# Mutations in an antibody Fv against the Vibrio ribosomal subunit interface protein

The target was the ribosomal subunit interface protein from Vibrio: MNINFNTQSIVLSESMRSHCVTKADHLFALHPQATEIFVSIIHHRSYGQYDVELKVHAEHQWCFVKHSGDEFYHVAAEAFSAMTQKLRKQKTKAKKELRDHSLEVEHDE

The starting Fv, numbered sequentially along each chain, was: VH: EVQLVESGGGVVQPGRSLRLSCAASGFTFSSYRMHWVRQAPGKGPEWVAVIKSSGGGEHSADSVKGRFTISRDNSFNTLYLQMNSLGPEDTAVYYCARFGLGYDSSGRLHADDFWGQGTLVTVSS VL: QSVLTQPPSVSGAPGQRVTISCTGSSSNIGGDNEVHWYQQLPGRAPKLLIFDNNRRPSGVPDRFSGSKSGTSASLAITGLQTEDEAYYYCQSIDGEEYRLVFGGGTKVTVL

Co-folded model of the target and the binder:
């Protein structure tokens, strides 16, 4: 389970890093098909704006979310929440396709 | 489209109070910090106050500290400036502003600064 | 009393180059803080012209350029045109990132 950080114009504090690691660990627990996450953080000092982008590899594809705002911990939480929802939607789509395939096989008998 | 519409300006006597409002639309107001910036006639803009997206972290310029209070109501997408003990030096056009950077559908960075049209406050006896 | 100092006016003929200086201090421009530039037409709110020292928003012509060095910044307008006649303001932060500071403004006159 790989967590990779990329930062621009910010040095992650221990608190910020720990927050993201905790959120990533929870995400991996809910979605074991996720194998790797890239956490990109940009701080635009003149605007007091943080951008958090998450890139997660799961089920042979990459999922992306990006969130921005003025409070880092809120932005990070929103980004991880959005990724969790995106991976759930991916899982639901895969389950529907598997069910539809199973029904087609059963009807072919 | 982003819109910021200020209201509540007018002519008042020194020592009186006014409350300015800024109605926001076209963006997720609760995600952005907001500013008030004023511009006296013939002068450059002057930052007045800021409030974080959550409604905390209020700060104001030394020239208005203790007299002006910034607040917001995220339920009604509205920013406020309560101005007390007004003097002639507070005469200006008051702008509500959002400063930031955004991303287009291709992921390219672009400026996302927006100012309202302003509301005039005149302090005159 | 502007924290950032600009000349009150500059002028040039059509087609010429003009520059506008913005002088700050170690607590603002010199503190590794980005500089932004605004154009203001009479009776209008300021509009962003240059952000992050030298970047142009979509729709801003490439004859506008910005630079920053030490405690100062500069806006250059090449190929000056009549519609460039406006007030121009620099902006940065001073100490705390939420504390915005503006220049006093420069009127550009096209001769």
């Amino acid at each position: 389970m790989n967590i990779n950080f990329n930062t621009q114009s910010i040095v992650l504090s221990e608190s910020m890093r720990s927050h993201c690691v905790t959120k990533a660990d929870h995400l991996f627990a809910l979605h074991p098909q996720a194998t790797e996450i890239f956490v990109s953080i940009i701080h635009h000092r003149s605007y007091g704006q943080y951008d958090v982008e998450l890139k997660v590899h799961a089920e042979h594809q990459w999922c992306f979310v990006k969130h921005s705002g003025d409070e880092f911990y809120h932005v990070a939480a929103e980004a991880f929440s959005a990724m969790t929802q995106k991976l759930r939607k991916q899982k639901t789509k895969a389950k529907k396709e598997l069910r539809d395939h199973s029904l087609e096989v059963e009807h072919d008998e | 489209e982003v819109q910021l519409v200020e209201s509540g300006g007018g002519v008042v006597q020194p020592g009186r109070s006014l409350r300015l409002s800024c109605a926001a639309s076209g963006f997720t107001f609760s995600s952005y910090r907001m500013h008030w910036v004023r511009q006296a006639p013939g002068k450059g803009p002057e930052w007045v106050a800021v409030i974080k997206s959550s409604g905390g972290g209020e700060h104001s310029a030394d020239s208005v500290k203790g007299r002006f209070t910034i607040s917001r109501d995220n339920s009604f997408n509205t920013l406020y400036l309560q101005m007390n003990s007004l003097g002639p030096e507070d005469t200006a056009v008051y702008y509500c502003a959002r400063f930031g950077l955004g991303y287009d559908s291709s992921g390219r960075l672009h400026a996302d600064d927006f100012w309202g049209q302003g509301t005039l406050v005149t302090v005159s006896s | 009393q502007s924290v950032l100092t600009q000349p009150p006016s500059v002028s040039g003929a059509p087609g010429q180059r003009v520059t506008i200086s913005c002088t700050g201090s170690s607590s603002n421009i010199g503190g590794d803080n980005e500089v932004h530039w605004y154009q203001q037409l009479p009776g209008r709110a300021p509009k962003l012209l240059i952000f992050d020292n030298n970047r142009r928003p979509s729709g801003v012509p490439d004859r506008f350029s910005g630079s920053k060095s030490g405690t100062s910044a500069s806006l250059a307008i090449t190929g000056l045109q009549t519609e460039d006649e406006a007030y121009y303001y620099c902006q940065s932060i001073d100490g705390e990132e939420y504390r915005l500071v503006f220049g006093g403004g420069t009127k550009v006159t096209v001769l």

The structures and binding effects described here, however plausible, were predicted and not measured.

## Heavy L101V

With heavy L101V, predicted binding improved. In CDR-H3, valine kept leucine's contacts with target H44 and Y47 and its backbone hydrogen bond to Q49, while light D52 gained a hydrogen bond to Y47. The shorter side chain may have fitted more easily between the target's rings. This mutant became the parent sequence.

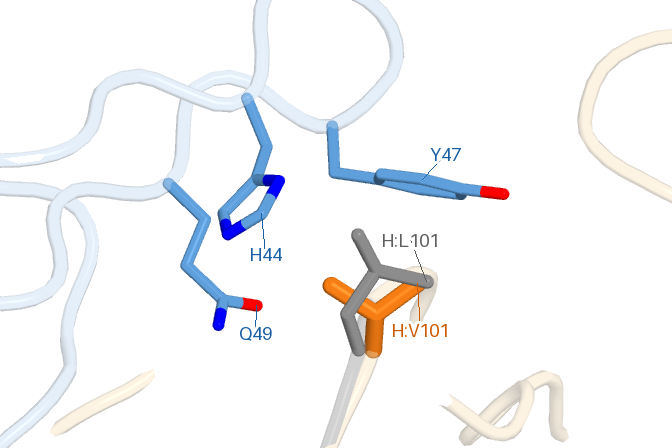
Heavy L101V is shown with the old side chain in gray, the new one in orange and target H44, Y47 and Q49 in blue. These views use one predicted model apiece and draw its polar contacts as dashes; some don't hold up in repeat predictions, and the text doesn't count them.

## Heavy R33F and light E34L

The mutant bearing heavy R33F and light E34L fell far below the parent sequence in predicted binding, and could not be placed reliably on the target. Heavy R33 (CDR-H1) had rested against target D70 and hydrogen-bonded to it through the backbone; light E34 (CDR-L1) had hydrogen-bonded to target S46. Losing a positive charge beside D70 was a plausible cause, but neither mutation was isolated.

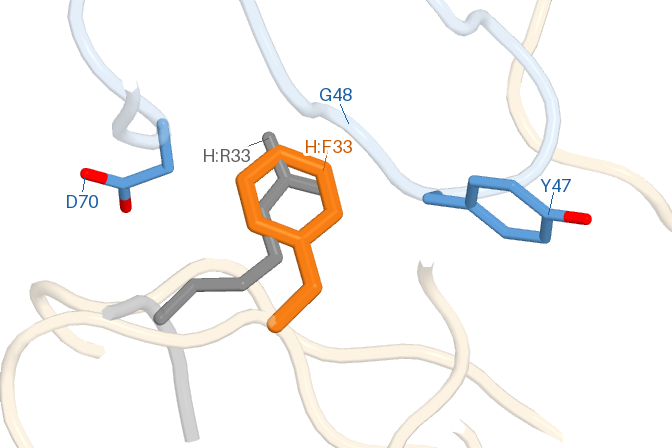
Heavy R33F is shown with target Y47, G48 and D70.

## Heavy V101P and light R55K

If heavy V101P and light R55K were made, binding would be expected to weaken. Proline retained the contact with target Y47 and a backbone hydrogen bond to Q49 but no longer met H44, and the bond from light D52 to Y47 disappeared. Light 55 (CDR-L2) had no consistent target contact as either residue, making proline the likelier cause.

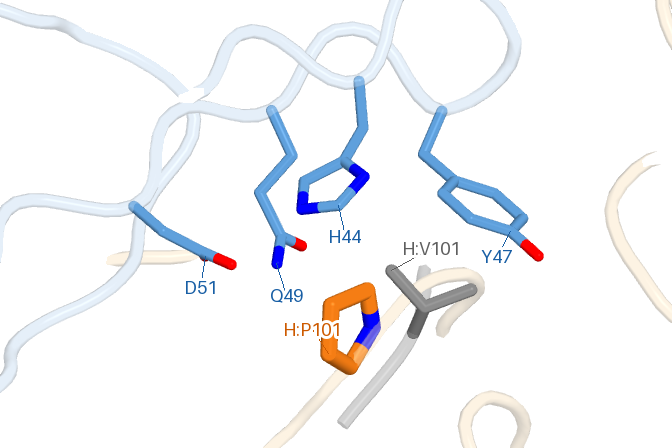
Heavy V101P is shown with target H44, Y47, Q49 and D51.

## Heavy S31N and light E34A

Binding after heavy S31N and light E34A was predicted to improve. In CDR-H1, serine had only brushed target G69 and D70. Asparagine made a backbone-to-backbone hydrogen bond with D70 and hydrogen-bonded to H74 and E78 on the target's helix, as suits an amide that can both donate and accept.

Light A34 gave up glutamate's hydrogen bond to target S46, and the bond from light D52 to Y47 was lost, so neither appeared essential. Both mutations entered the parent sequence, their separate contributions unknown.

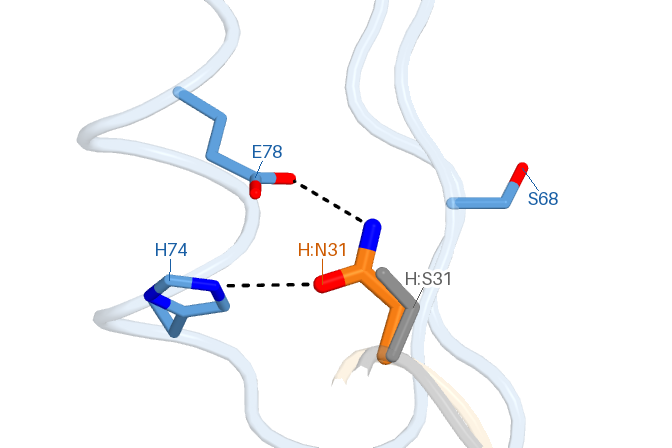
Heavy S31N is shown with target S68, H74 and E78.

## Heavy V101I and light I93E

Carrying heavy V101I and light I93E, the binder was predicted to attach less firmly. Heavy I101 reproduced valine's contacts. In CDR-L3, light I93 had lain against target R45, whereas glutamate met S46 and hydrogen-bonded to the Y47 backbone. Light N33, G95 and E97 all lost hold of R45. This may have outweighed new contacts with target S68 and Y47, although the extra bulk at heavy 101 could also have contributed.

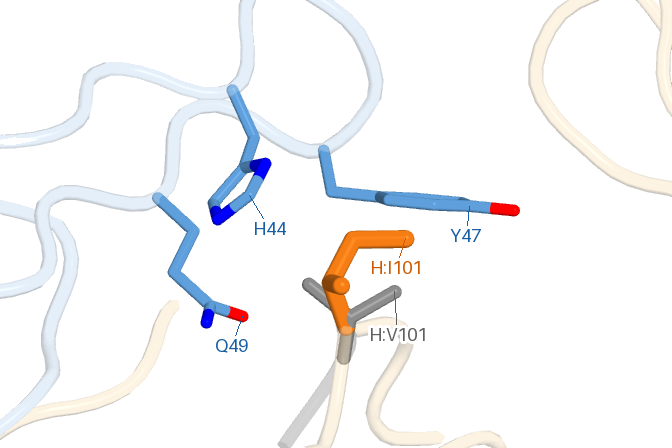
Heavy V101I is shown with target H44, Y47 and Q49.

## Light I93V

Once light I93V was introduced, predicted binding was neither appreciably tighter nor weaker. The shorter valine no longer reached target R45. Light G95 and E97 also lost R45, and light H36 lost its hydrogen bond to S46, while heavy N31 gained one to the target S68 backbone. These light-chain contacts seemed dispensable, but the parent sequence kept isoleucine.

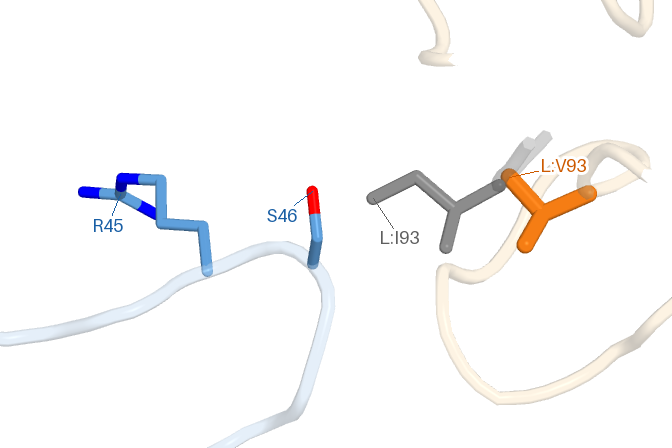
Light I93V is shown with target R45 and S46.

## Heavy Y32E and heavy S53G

With heavy Y32E and S53G, predicted binding stayed about where it was. Heavy 32 only grazed target D70 as either residue. In CDR-H2, glycine lost serine's side-chain hydrogen bond to D70 but preserved the backbone one. New contacts, from heavy K52 to target E71 and from light E97 to target H43, may have compensated. Neither mutation was retained.

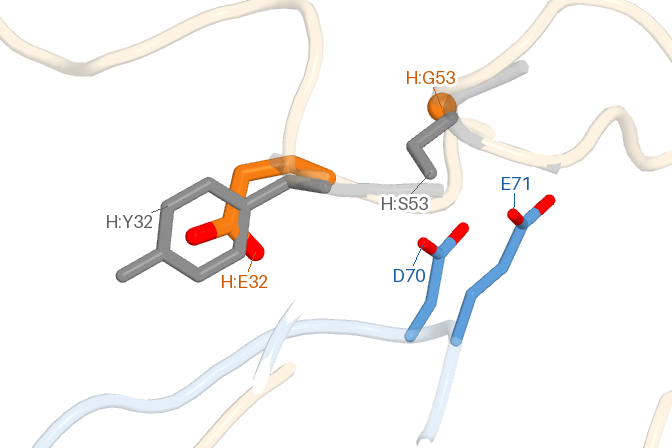
Heavy S53G and Y32E are shown with target D70 and E71.

## Heavy R33Y and light F51L

The mutant bearing heavy R33Y and light F51L greatly underperformed the parent sequence in the predictions, yielding no dependable bound structure. Light F51, a framework residue, had made only marginal contact with target Y47. Suspicion therefore fell mainly on heavy 33, where an uncharged aromatic ring again replaced the arginine beside target D70.

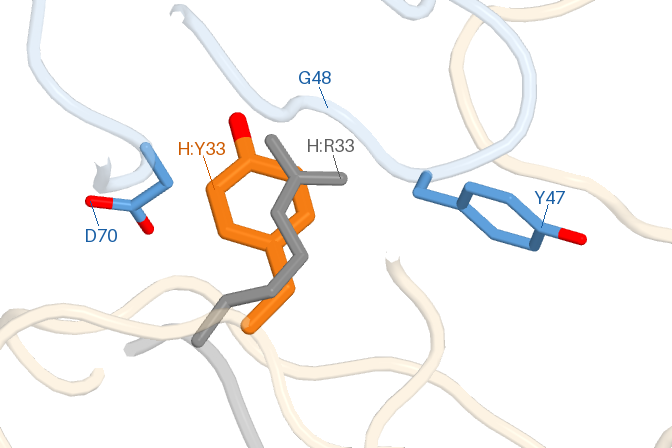
Heavy R33Y is shown with target Y47, G48 and D70.

## Heavy S53K and light G95Q

If heavy S53K and light G95Q were made, binding would be expected to suffer severely. The mutant had no convincing placement on the target. Heavy S53 had hydrogen-bonded to target D70 through side chain and backbone, and the light G95 backbone had bonded to target R45. Lysine, despite its complementary charge, may have been too long for a site that accepted serine and glycine. Alternatively, replacing glycine may have distorted CDR-L3.

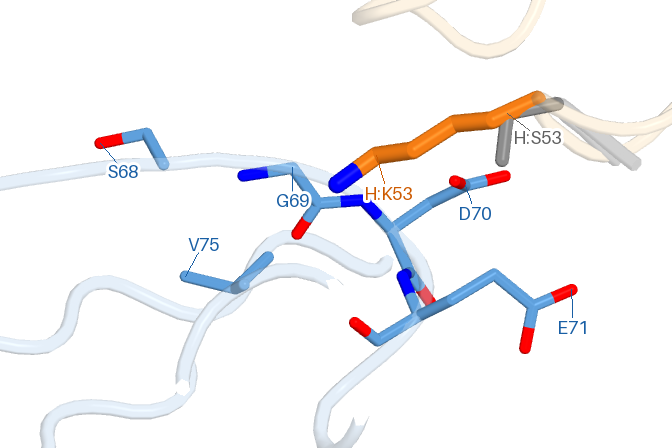
Heavy S53K, laid onto the parent's bound structure, is shown with target S68, G69, D70, E71 and V75.

## Heavy Y32F and heavy R33N

Predicted binding after heavy Y32F and R33N was sharply reduced. Phenylalanine, like tyrosine, merely skimmed target D70. Asparagine still lay against D70 and bonded to the target Y47 backbone, but lacked arginine's charge and its backbone hydrogen bond to D70. Heavy S54 also lost its bond to target E71. Every replacement of heavy R33 had thus fared very poorly, suggesting a need for arginine, though each came with a second mutation.

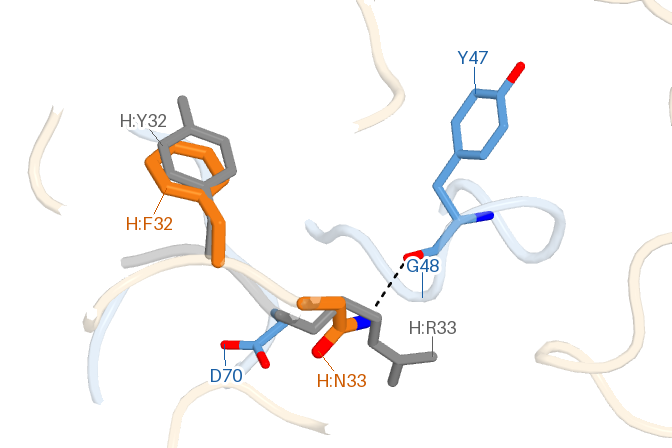
Heavy R33N and Y32F are shown with target Y47, G48 and D70.

## Heavy H110R and heavy D113I

Carrying heavy H110R and D113I, the binder was predicted to attach more firmly. Neither CDR-H3 position made lasting contact with the target before or after. Elsewhere, heavy N31 bonded to the target S68 backbone and heavy Y32 settled against S68 and G69. Contacts were lost between heavy F99 and target Y47, heavy Y103 and target K66, and light H36 and target S46.

The effect was presumably indirect, perhaps through loop shape or a more positive charge facing an acidic target patch. Both mutations joined the parent sequence.

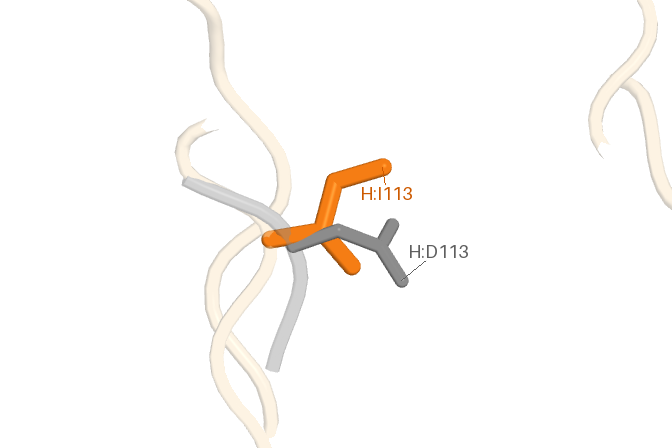
Heavy D113I is shown, with no target residue close enough to be drawn.

## Heavy K52S and heavy G56S

Once heavy K52S and G56S were introduced, the Fv became a much weaker binder in the predictions. In CDR-H2, lysine had lightly touched target D70 and E71, serine brushed only E71, and heavy 56 remained out of regular contact. Heavy S53 lost its backbone bond to D70, and heavy Y103 left target H44. Either removing a positive charge near these acids or stiffening the loop at its glycine could have been responsible.

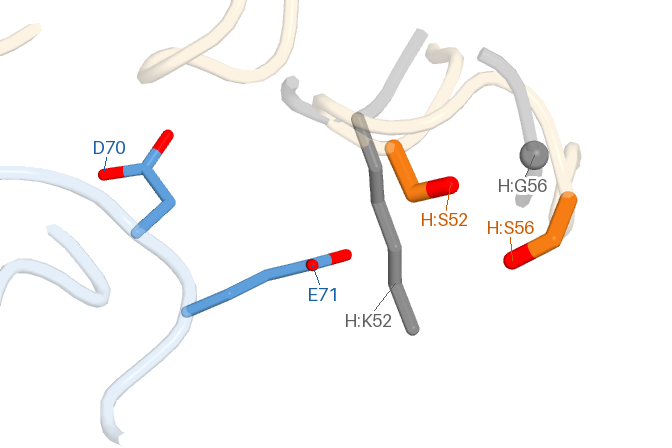
Heavy K52S and G56S are shown with target D70 and E71.

## Heavy F99H

With heavy F99H, predicted binding became far worse. Both rings only grazed target Y47, so direct contacts did not explain the drop. Heavy Y32 lost target S68 and G69, and heavy R33 lost its backbone bond to D70, while hydrogen bonds appeared from heavy Y103 to target D51 and from light D32 to target S46. Phenylalanine at the base of CDR-H3 may have supported neighbouring CDR-H1 in a way the more polar histidine could not.

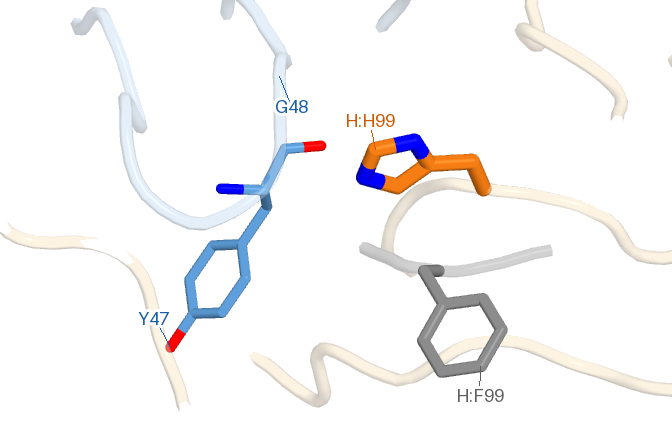
Heavy F99H is shown with target Y47 and G48.

## Heavy Y32D

The mutant bearing heavy Y32D performed much like the parent sequence in the predictions. Tyrosine had rested on target S68 and G69, whereas aspartate only brushed G69 and D70. Heavy S54 lost its bond to target E71, heavy Y103 shifted from target H44 to K66, and heavy R33 gained a bond to the target Y47 backbone. As with glutamate earlier, the ring at heavy 32 appeared dispensable. The parent sequence was left unchanged.

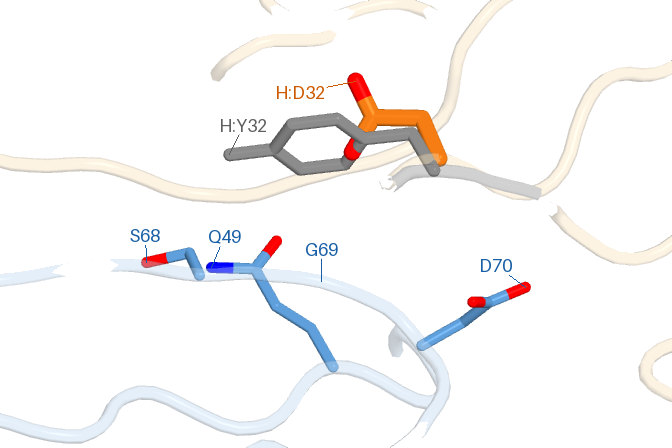
Heavy Y32D is shown with target Q49, S68, G69 and D70.

## The best design and the target's preferences

The best design combined heavy S31N, L101V, H110R and D113I with light E34A. It was predicted to bind far better than the starting Fv, with moderate confidence in the modelled interface.

Its sequence was: VH: EVQLVESGGGVVQPGRSLRLSCAASGFTFSNYRMHWVRQAPGKGPEWVAVIKSSGGGEHSADSVKGRFTISRDNSFNTLYLQMNSLGPEDTAVYYCARFGVGYDSSGRLRADIFWGQGTLVTVSS VL: QSVLTQPPSVSGAPGQRVTISCTGSSSNIGGDNAVHWYQQLPGRAPKLLIFDNNRRPSGVPDRFSGSKSGTSASLAITGLQTEDEAYYYCQSIDGEEYRLVFGGGTKVTVL

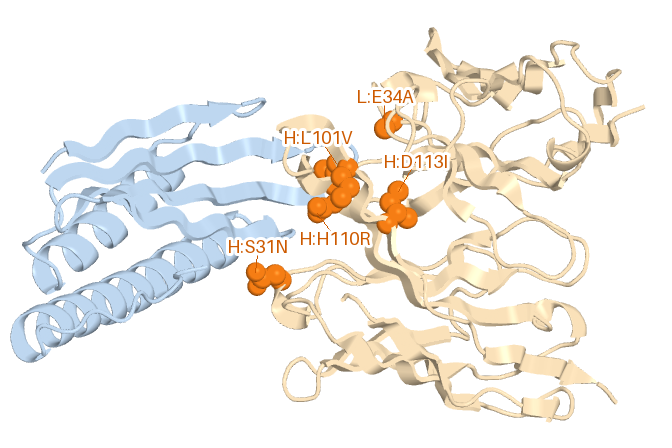
The final complex is shown with the target in pale blue, the binder in pale orange and the side chains that differ from the start as orange spheres.

Two target patches carried the interface. Around the acidic D70–E71 loop, the predictions favored arginine at heavy 33, a small residue at heavy 53 with its backbone bonded to D70, and retention of heavy K52 and G56. They also favored asparagine at heavy 31, reaching target S68, D70 and H74, although it was tested only alongside light E34A.

At the target's H44–Q49 segment, they favored compact, hydrophobic valine at heavy 101, against H44 and Y47. The light chain held target R45 and S46 largely through hydrogen bonds, with alanine sufficient at light 34 and either isoleucine or valine at light 93. Behind the contact surface, heavy F99 and the pair R110 and I113 were preferred, while heavy 32 was permissive.

The predictions argued most directly against histidine at heavy 99. On the less certain evidence of paired mutations, they also argued against replacing heavy R33, removing the charge at heavy 52, adding bulk at heavy 53, heavy 56 or light 95, and placing proline at heavy 101 or glutamate at light 93.